Interviewer: The binder covers a patch of strands, loops and adjoining helices on a YbjN domain-containing protein from Alphaproteobacteria.

The target is: MRKIIVAASLWMAALATPGLTADREACGAGLVCASDPQTVVKALQAAGYKALLSKSKQTGNPKIESAASGYDYSIFFYECEQTLHCGSLQFQVSFEDDGGNTPELANKWNKDKRFAQMSVWDDGSLAVAYDVTTVGGLNQKNFADVIDWWTVMLGEASKFFKENPAPAK

The starting 63-residue minibinder is: RKMFPLFTPSEVKDMFKIFANEFKELTAEYNDAVSAGDKKKTKEFAEDLKEASEQYKLFLSMI

The predicted pose of the binder on its target:
């Protein structure tokens, strides 16, 4: 039952319920797969990061909350079949509108940075995001390196914001 | 930059409700296993309660 406690209770029916028409390979033993959110939680914990499994209100898909490099961030699950059997992850940290979140700022980041992309949304918020496909399963070393790059890029975001401060009010 | 909050107030309320329901269910399952003398299930539900507590503490640290 622990495997399906708070957020995992949302997955108990999923583990017992087959997918509809689309076939997606079961997550291989020891692999990390968006199709099995607990494998992502365990891999994050094994790498020394907290991992709170929850559900996105916007999509109903699995979501993980974590923290690294001084930031709280989410991992969104995508390419899902009715909120289940997801195929990919997006690491994302978001920042409130401060008057300085412009497409030009985002492009300054994007033209010079690898792995994570920066975007400005219609509500004025700014996001830094990194998409990862897990179709076929990632081995533990590969997923640990995914996390390492994400945390490096969070550090780069800190430097970037210091170099590009919000406008004075 | 000010980070966008991980949880809206509505989501916080829902998460507290989810945790409360899970603790209630796990406690009942644990008590039933103890009463039945089922040592394997007692251990399993005790570990589930511990893990739920860890997830709850983590949630509290994030709001």
């Amino acid at each position: 039952m622990r495997k399906i406690i708070v957020a995992a209770s949302l997955w108990m029916a999923a583990l017992a319920t087959p997918g509809l028409t689309a076939d997606r390979e079961a997550c291989g033993a020891g692999l990390v797969c968006a199709s099995d959110p607990q494998t992502v939680v365990k891999a994050l914990q094994a790498a020394g990061y907290k991992a709170l499994l929850s559900k996105s209100k916007q999509t109903g898909n699995p979501k993980i909350e974590s923290a690294a490099s001084g930031y709280d961030y989410s991992i969104f699950f995508y390419e899902c079949e009715q909120t289940l059997h997801c195929g990919s992850l997006q690491f994302q940290v978001s920042f409130e509108d401060d008057g300085g979140n412009t497409p030009e700022l985002a492009n300054k980041w994007n033209k010079d940075k690898r792995f994570a992309q920066m975007s400005v949304w219609d509500d004025g918020s700014l996001a830094v995001a990194y998409d990862v496909t897990t179709v076929g399963g990632l081995n533990q070393k590969n997923f640990a390196d995914v996390i390492d790059w994400w945390t490096v890029m969070l550090g780069e975001a800190s430097k970037f914001f210091k170099e590009n401060p919000a406008p004075a009010k | 930059r000010k980070m966008f909050p991980l949880f809206t107030p509505s989501e916080v309320k829902d998460m507290f409700k989810i945790f409360a329901n899970e603790f209630k269910e796990l406690t009942a399952e644990y008590n039933d296993a103890v009463s039945a003398g089922d040592k394997k299930k007692t251990k399993e539900f005790a570990e589930d309660l511990k893990e739920a507590s860890e997830q709850y503490k983590l949630f509290l640290s994030m709001i």

How are candidates judged?

Designer: All structures and outcomes come from comparing computed models, not from measurement. Each candidate is ranked against the template, the best design so far.

Interviewer: What does M62F do, in the binder's second helix?

Designer: It ranks far higher and becomes the template. The starting design has no reliable placement, whereas F62 settles against target L52, E65, S66 and D72. A rigid ring plausibly anchors this patch better than flexible methionine.

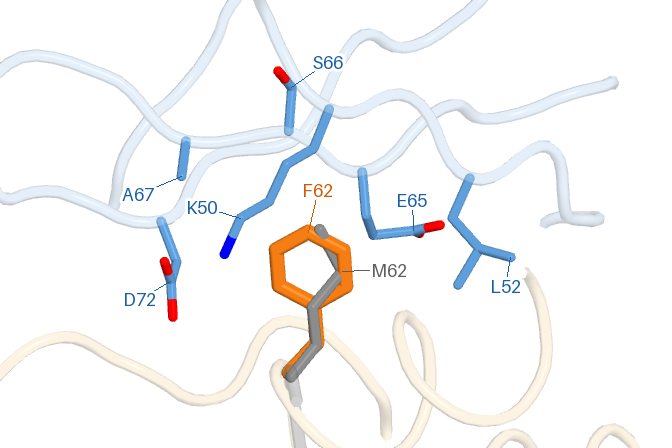
M62F near target L52, E65, S66 and D72, with the old side chain gray, the new one orange and target residues blue. The close-ups each come from a single predicted structure, whose polar contacts are dashed; some don't hold up in repeat predictions, and the text doesn't count them.

Interviewer: And F7R+M15E?

Designer: That is predicted to be strongly deleterious. Binder F7, in the N-terminal loop, lies against target E65, and M15, in the first helix, against L52 and S54. With both charged, the docking becomes uncertain, perhaps through lost hydrophobic packing.

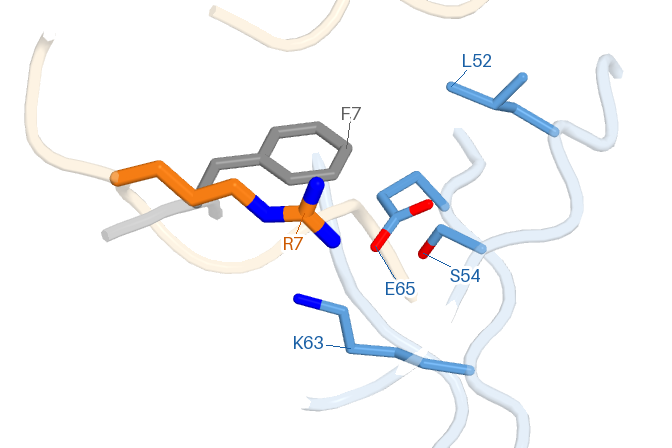
F7R overlaid on the template's pose, near target L52 and E65.

Interviewer: What about K2Y+F19Y?

Designer: It ranks far lower. Binder K2 pairs backbone to backbone with target E96, and F19, in the first helix, grazes L52. The candidate has no dependable pose, and neither tyrosine can be singled out.

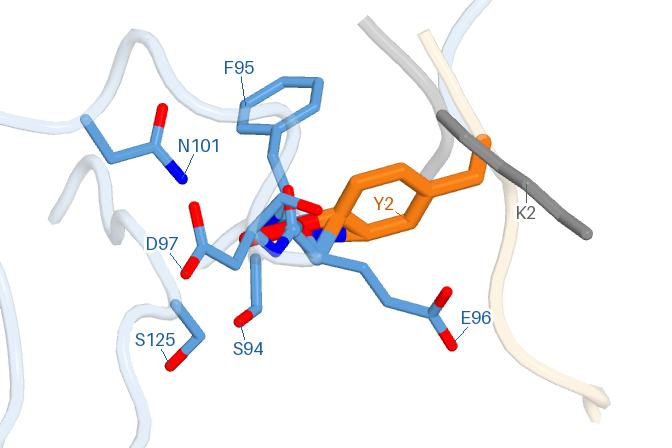
K2Y beside target F95 and E96.

Interviewer: How does I18P fare?

Designer: It is predicted to destabilize the complex greatly. Binder I18 has no lasting target contact, yet the placement becomes unreliable. Proline lacks a backbone amide hydrogen and probably disrupts the first helix.

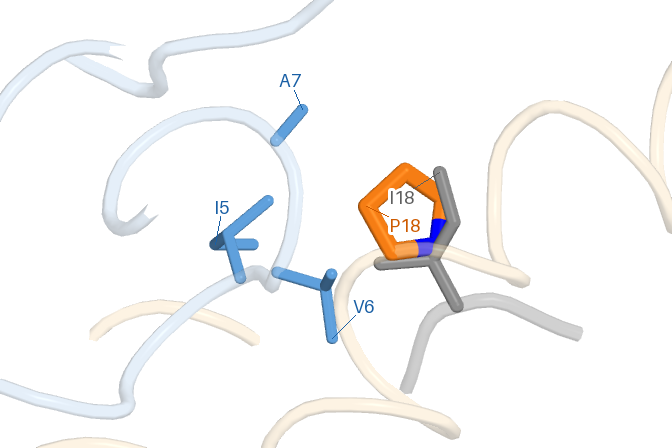
I18P overlaid on the template's pose, near target I5, V6 and A7.

Interviewer: And E25Y, along the same helix?

Designer: It is superior by the score and is carried forward. Neither the glutamate nor the tyrosine touches the target consistently, so contacts don't explain the gain.

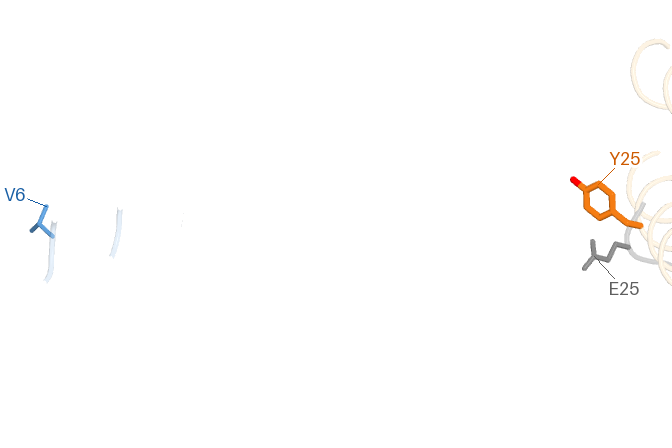
E25Y with target V6.

Interviewer: What happens with R1E+F7V?

Designer: It ranks far lower. Binder R1 rests against target F95 and F161 and forms a salt bridge with D98, while F7 meets L52 and E65. No convincing pose remains. Glutamate could repel D98, though the smaller valine may also contribute.

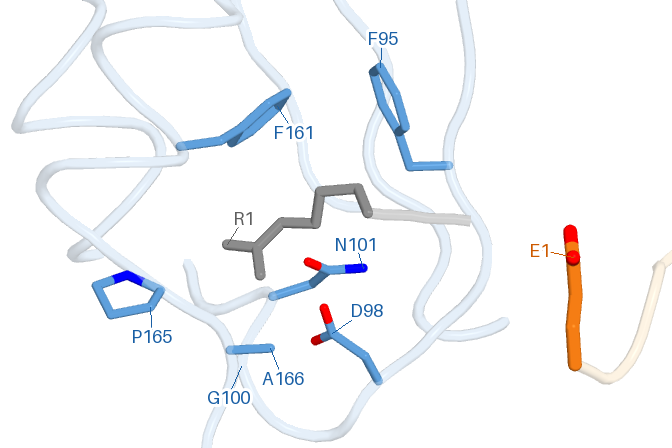
R1E overlaid on the template's pose, near target F95, D98 and F161.

Interviewer: And F7I alone?

Designer: It is far inferior by the score. The ring's contacts with target L52 and E65 give way to uncertain docking. Hydrophobicity alone seems insufficient here, and the flat shape may matter.

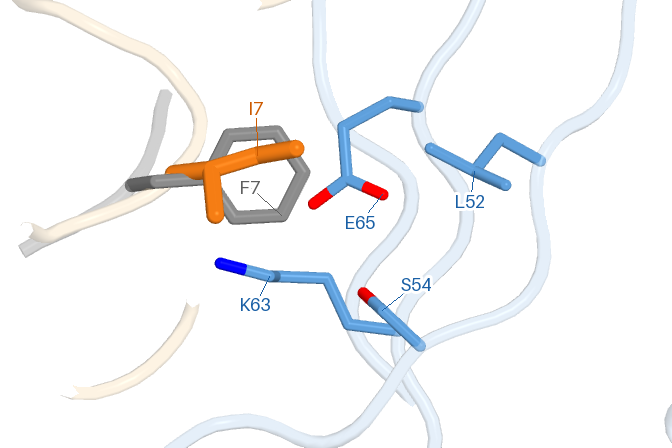
F7I near target L52 and E65.

Interviewer: What of P5H+F59L?

Designer: The pair is predicted to be highly deleterious. Binder P5 brushes target E96, and F59, in the second helix, leans on L52. The candidate cannot be placed reliably, which could reflect a looser loop, reduced packing or both.

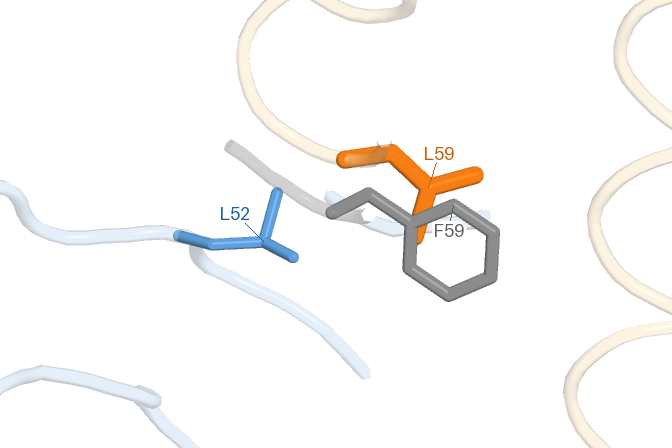
F59L beside target L52.

Interviewer: How about L6I+S61N?

Designer: It ranks far lower. Binder I6 keeps leucine's contacts with target K63, E65, D72 and Y73, while position 61 trades a faint contact with D72 for one with K50. These small changes leave the drop unexplained.

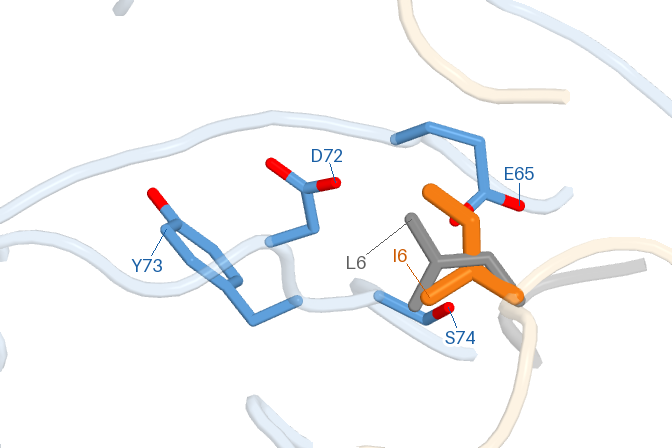
L6I near target E65, D72 and Y73.

Interviewer: And L6S+F7L?

Designer: It is inferior by the score. Binder S6 hydrogen-bonds to target E65 but gives up packing against D72, and L7 keeps E65 but loses L52. New polar contacts apparently don't repay the lost packing.

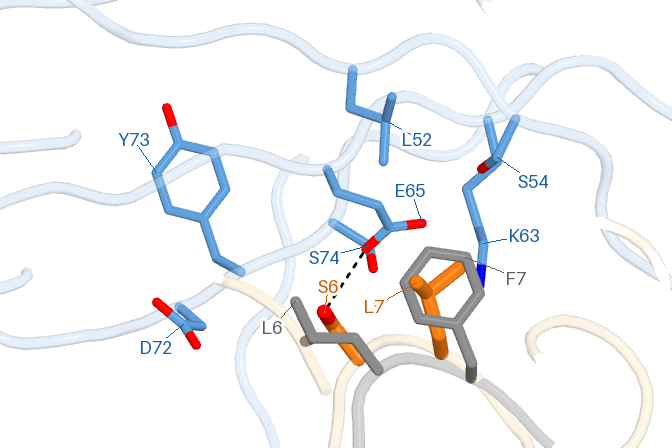
L6S+F7L near target L52, E65, D72 and Y73.

Interviewer: What does R1V do?

Designer: It is predicted to destabilize the complex severely. Arginine pairs with target D98 and hydrogen-bonds to the backbone of N164. Valine's side chain can do neither, and the pose becomes uncertain, suggesting that reach and charge matter.

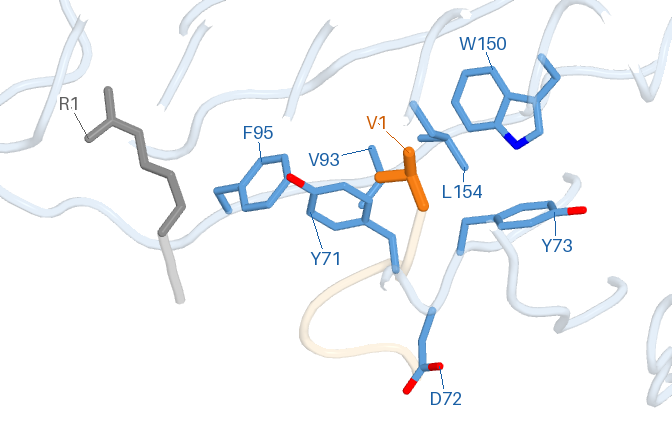
R1V overlaid on the template's pose, with target Y71, V93 and F95.

Interviewer: And F7Y?

Designer: It ranks far lower. Binder Y7 gains a hydrogen bond to target E65 but leaves L52, while binder L6 and E11 lose their links to target K63. Accommodating the hydroxyl may displace the loop.

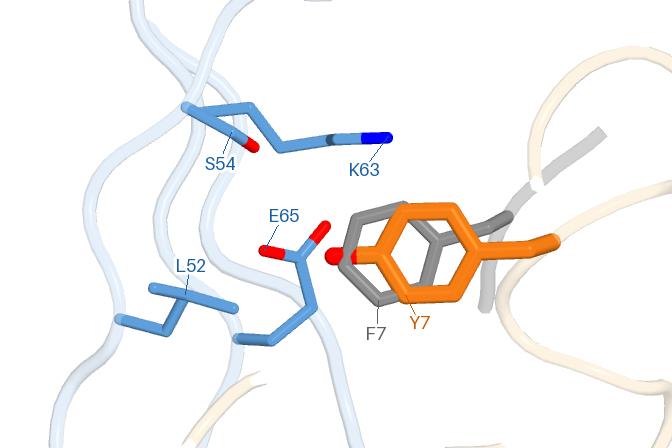
F7Y near target L52, K63 and E65.

Interviewer: What about Q55L, in the second helix?

Designer: It is predicted to be strongly deleterious. Glutamine skims target Q45, A51 and L52, and leucine only L52. Binder L6, F7 and E11 also lose contacts, so the cost may be spread across the interface.

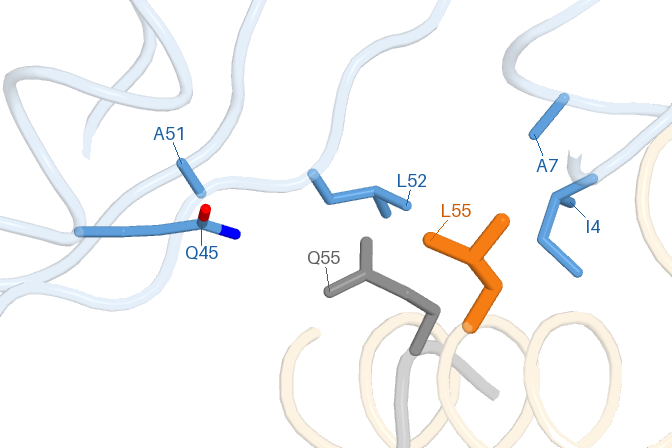
Q55L near target Q45, A51 and L52.

Interviewer: How does F4S+L58T compare?

Designer: It ranks higher and becomes the template. Binder S4 gives up the ring's broad packing but keeps the backbone pairing with target S94, adding hydrogen bonds to S94 and the E96 backbone. In the second helix, T58 retains target K50 and L52 while losing A51, and binder Q55 now bonds to the backbone of target L53. The added hydrogen bonds may outweigh those lost elsewhere, but neither substitution can take sole credit.

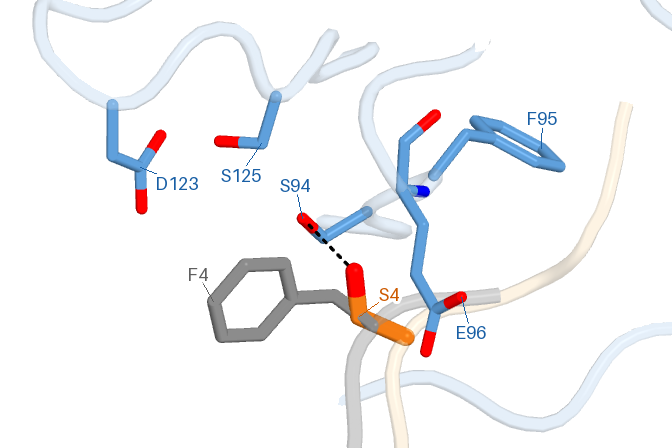
F4S beside target S94, F95 and E96.

Interviewer: And E11D+Y25F, in the first helix?

Designer: The pair is predicted to be beneficial, and both are kept. Binder E11 only grazes target K57 and Q58, whereas D11 forms a salt bridge with K57. F25 loses the contact that Y25 makes with target R2 in this template. The bridge is a plausible cause, though its effect isn't isolated.

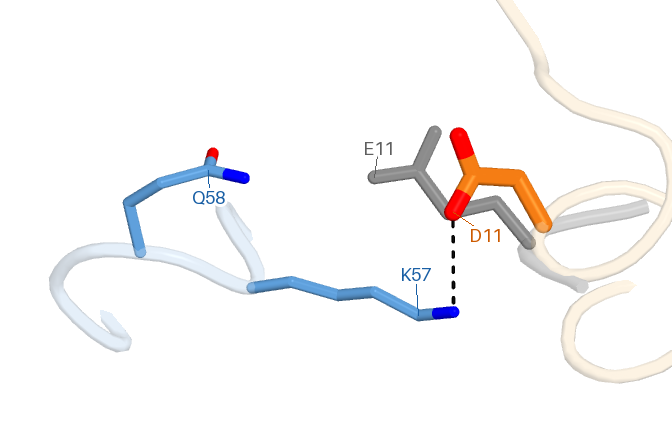
E11D beside target K57 and Q58.

Interviewer: What does F7N do?

Designer: It is far inferior by the score. Packing against target E65 becomes a hydrogen bond, the binder shifts, and its Q55 loses its hold on the target backbone. A small polar group seems a poor replacement for the ring.

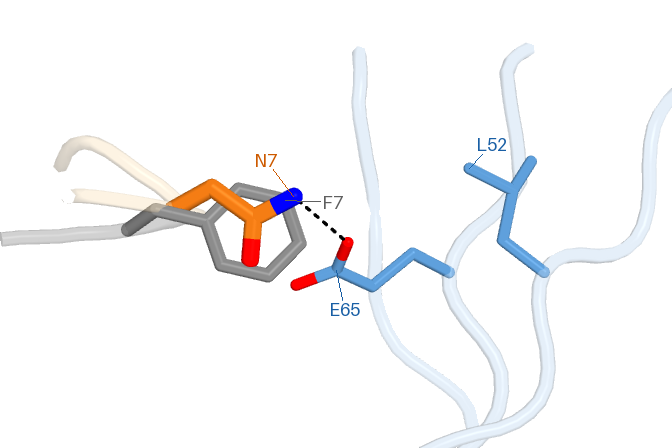
F7N near target L52 and E65.

Interviewer: And R1T+F62T?

Designer: It ranks far lower. The template's R1 network around target D98 and F62 packing around L52 give way to an unreliable pose. Threonine is probably too short for either role, though their shares can't be separated.

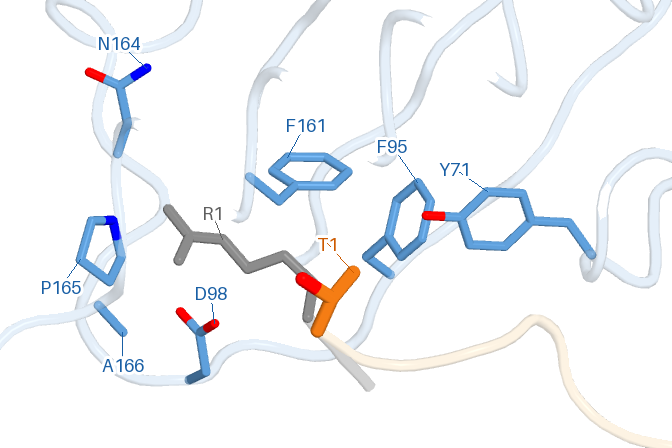
R1T near target F95, D98 and F161.

Interviewer: What about Q55L on the current template?

Designer: It is predicted to destabilize the complex markedly. Binder Q55 here hydrogen-bonds to the backbone of target A51 and L53. Leucine's side chain cannot, and meets target I5 instead. Both Q55L results suggest that this site suits a polar amide.

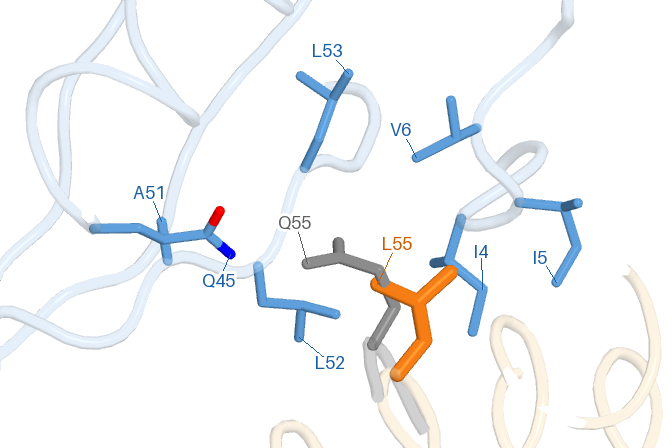
Q55L near target I5, A51 and L53.

Interviewer: Which design ranks highest overall?

Designer: The one carrying F4S+E11D+E25F+L58T+M62F. It ranks far above the start, with a confidently predicted interface.

Its sequence is: RKMSPLFTPSDVKDMFKIFANEFKFLTAEYNDAVSAGDKKKTKEFAEDLKEASEQYKTFLSFI

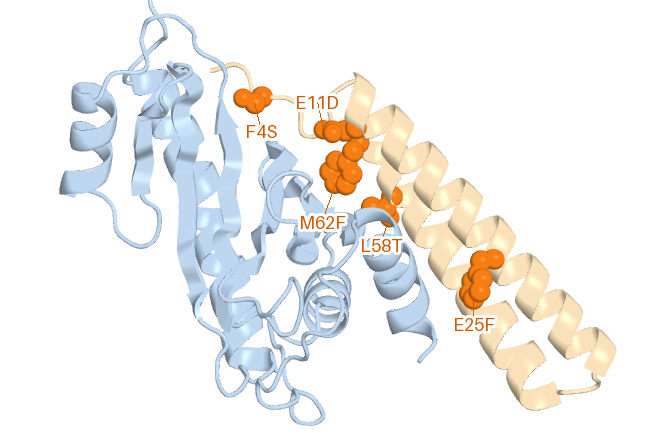
The final complex, with the target pale blue, the binder pale orange and side chains that differ from the start as orange spheres.

Interviewer: So what does this target want from a binder?

Designer: The predictions favor an N-terminal loop with a long, positive R1 reaching target D98, and with positions 2 and 4 pairing with the backbone of target E96 and S94. They also favor hydrophobic packing across target L52, E65 and D72, supplied by binder L6, F7, F59 and F62, with the clearest evidence for the phenylalanines at 7 and 62.

Around that patch they favor polar partners: binder Q55 for the target backbone and, on evidence from paired substitutions only, a small hydroxyl-bearing S4 and an acidic D11 facing target K57. They argue against proline within the first helix, leucine at 55, removing the arginine at 1, or replacing F7, even with something as similar as tyrosine.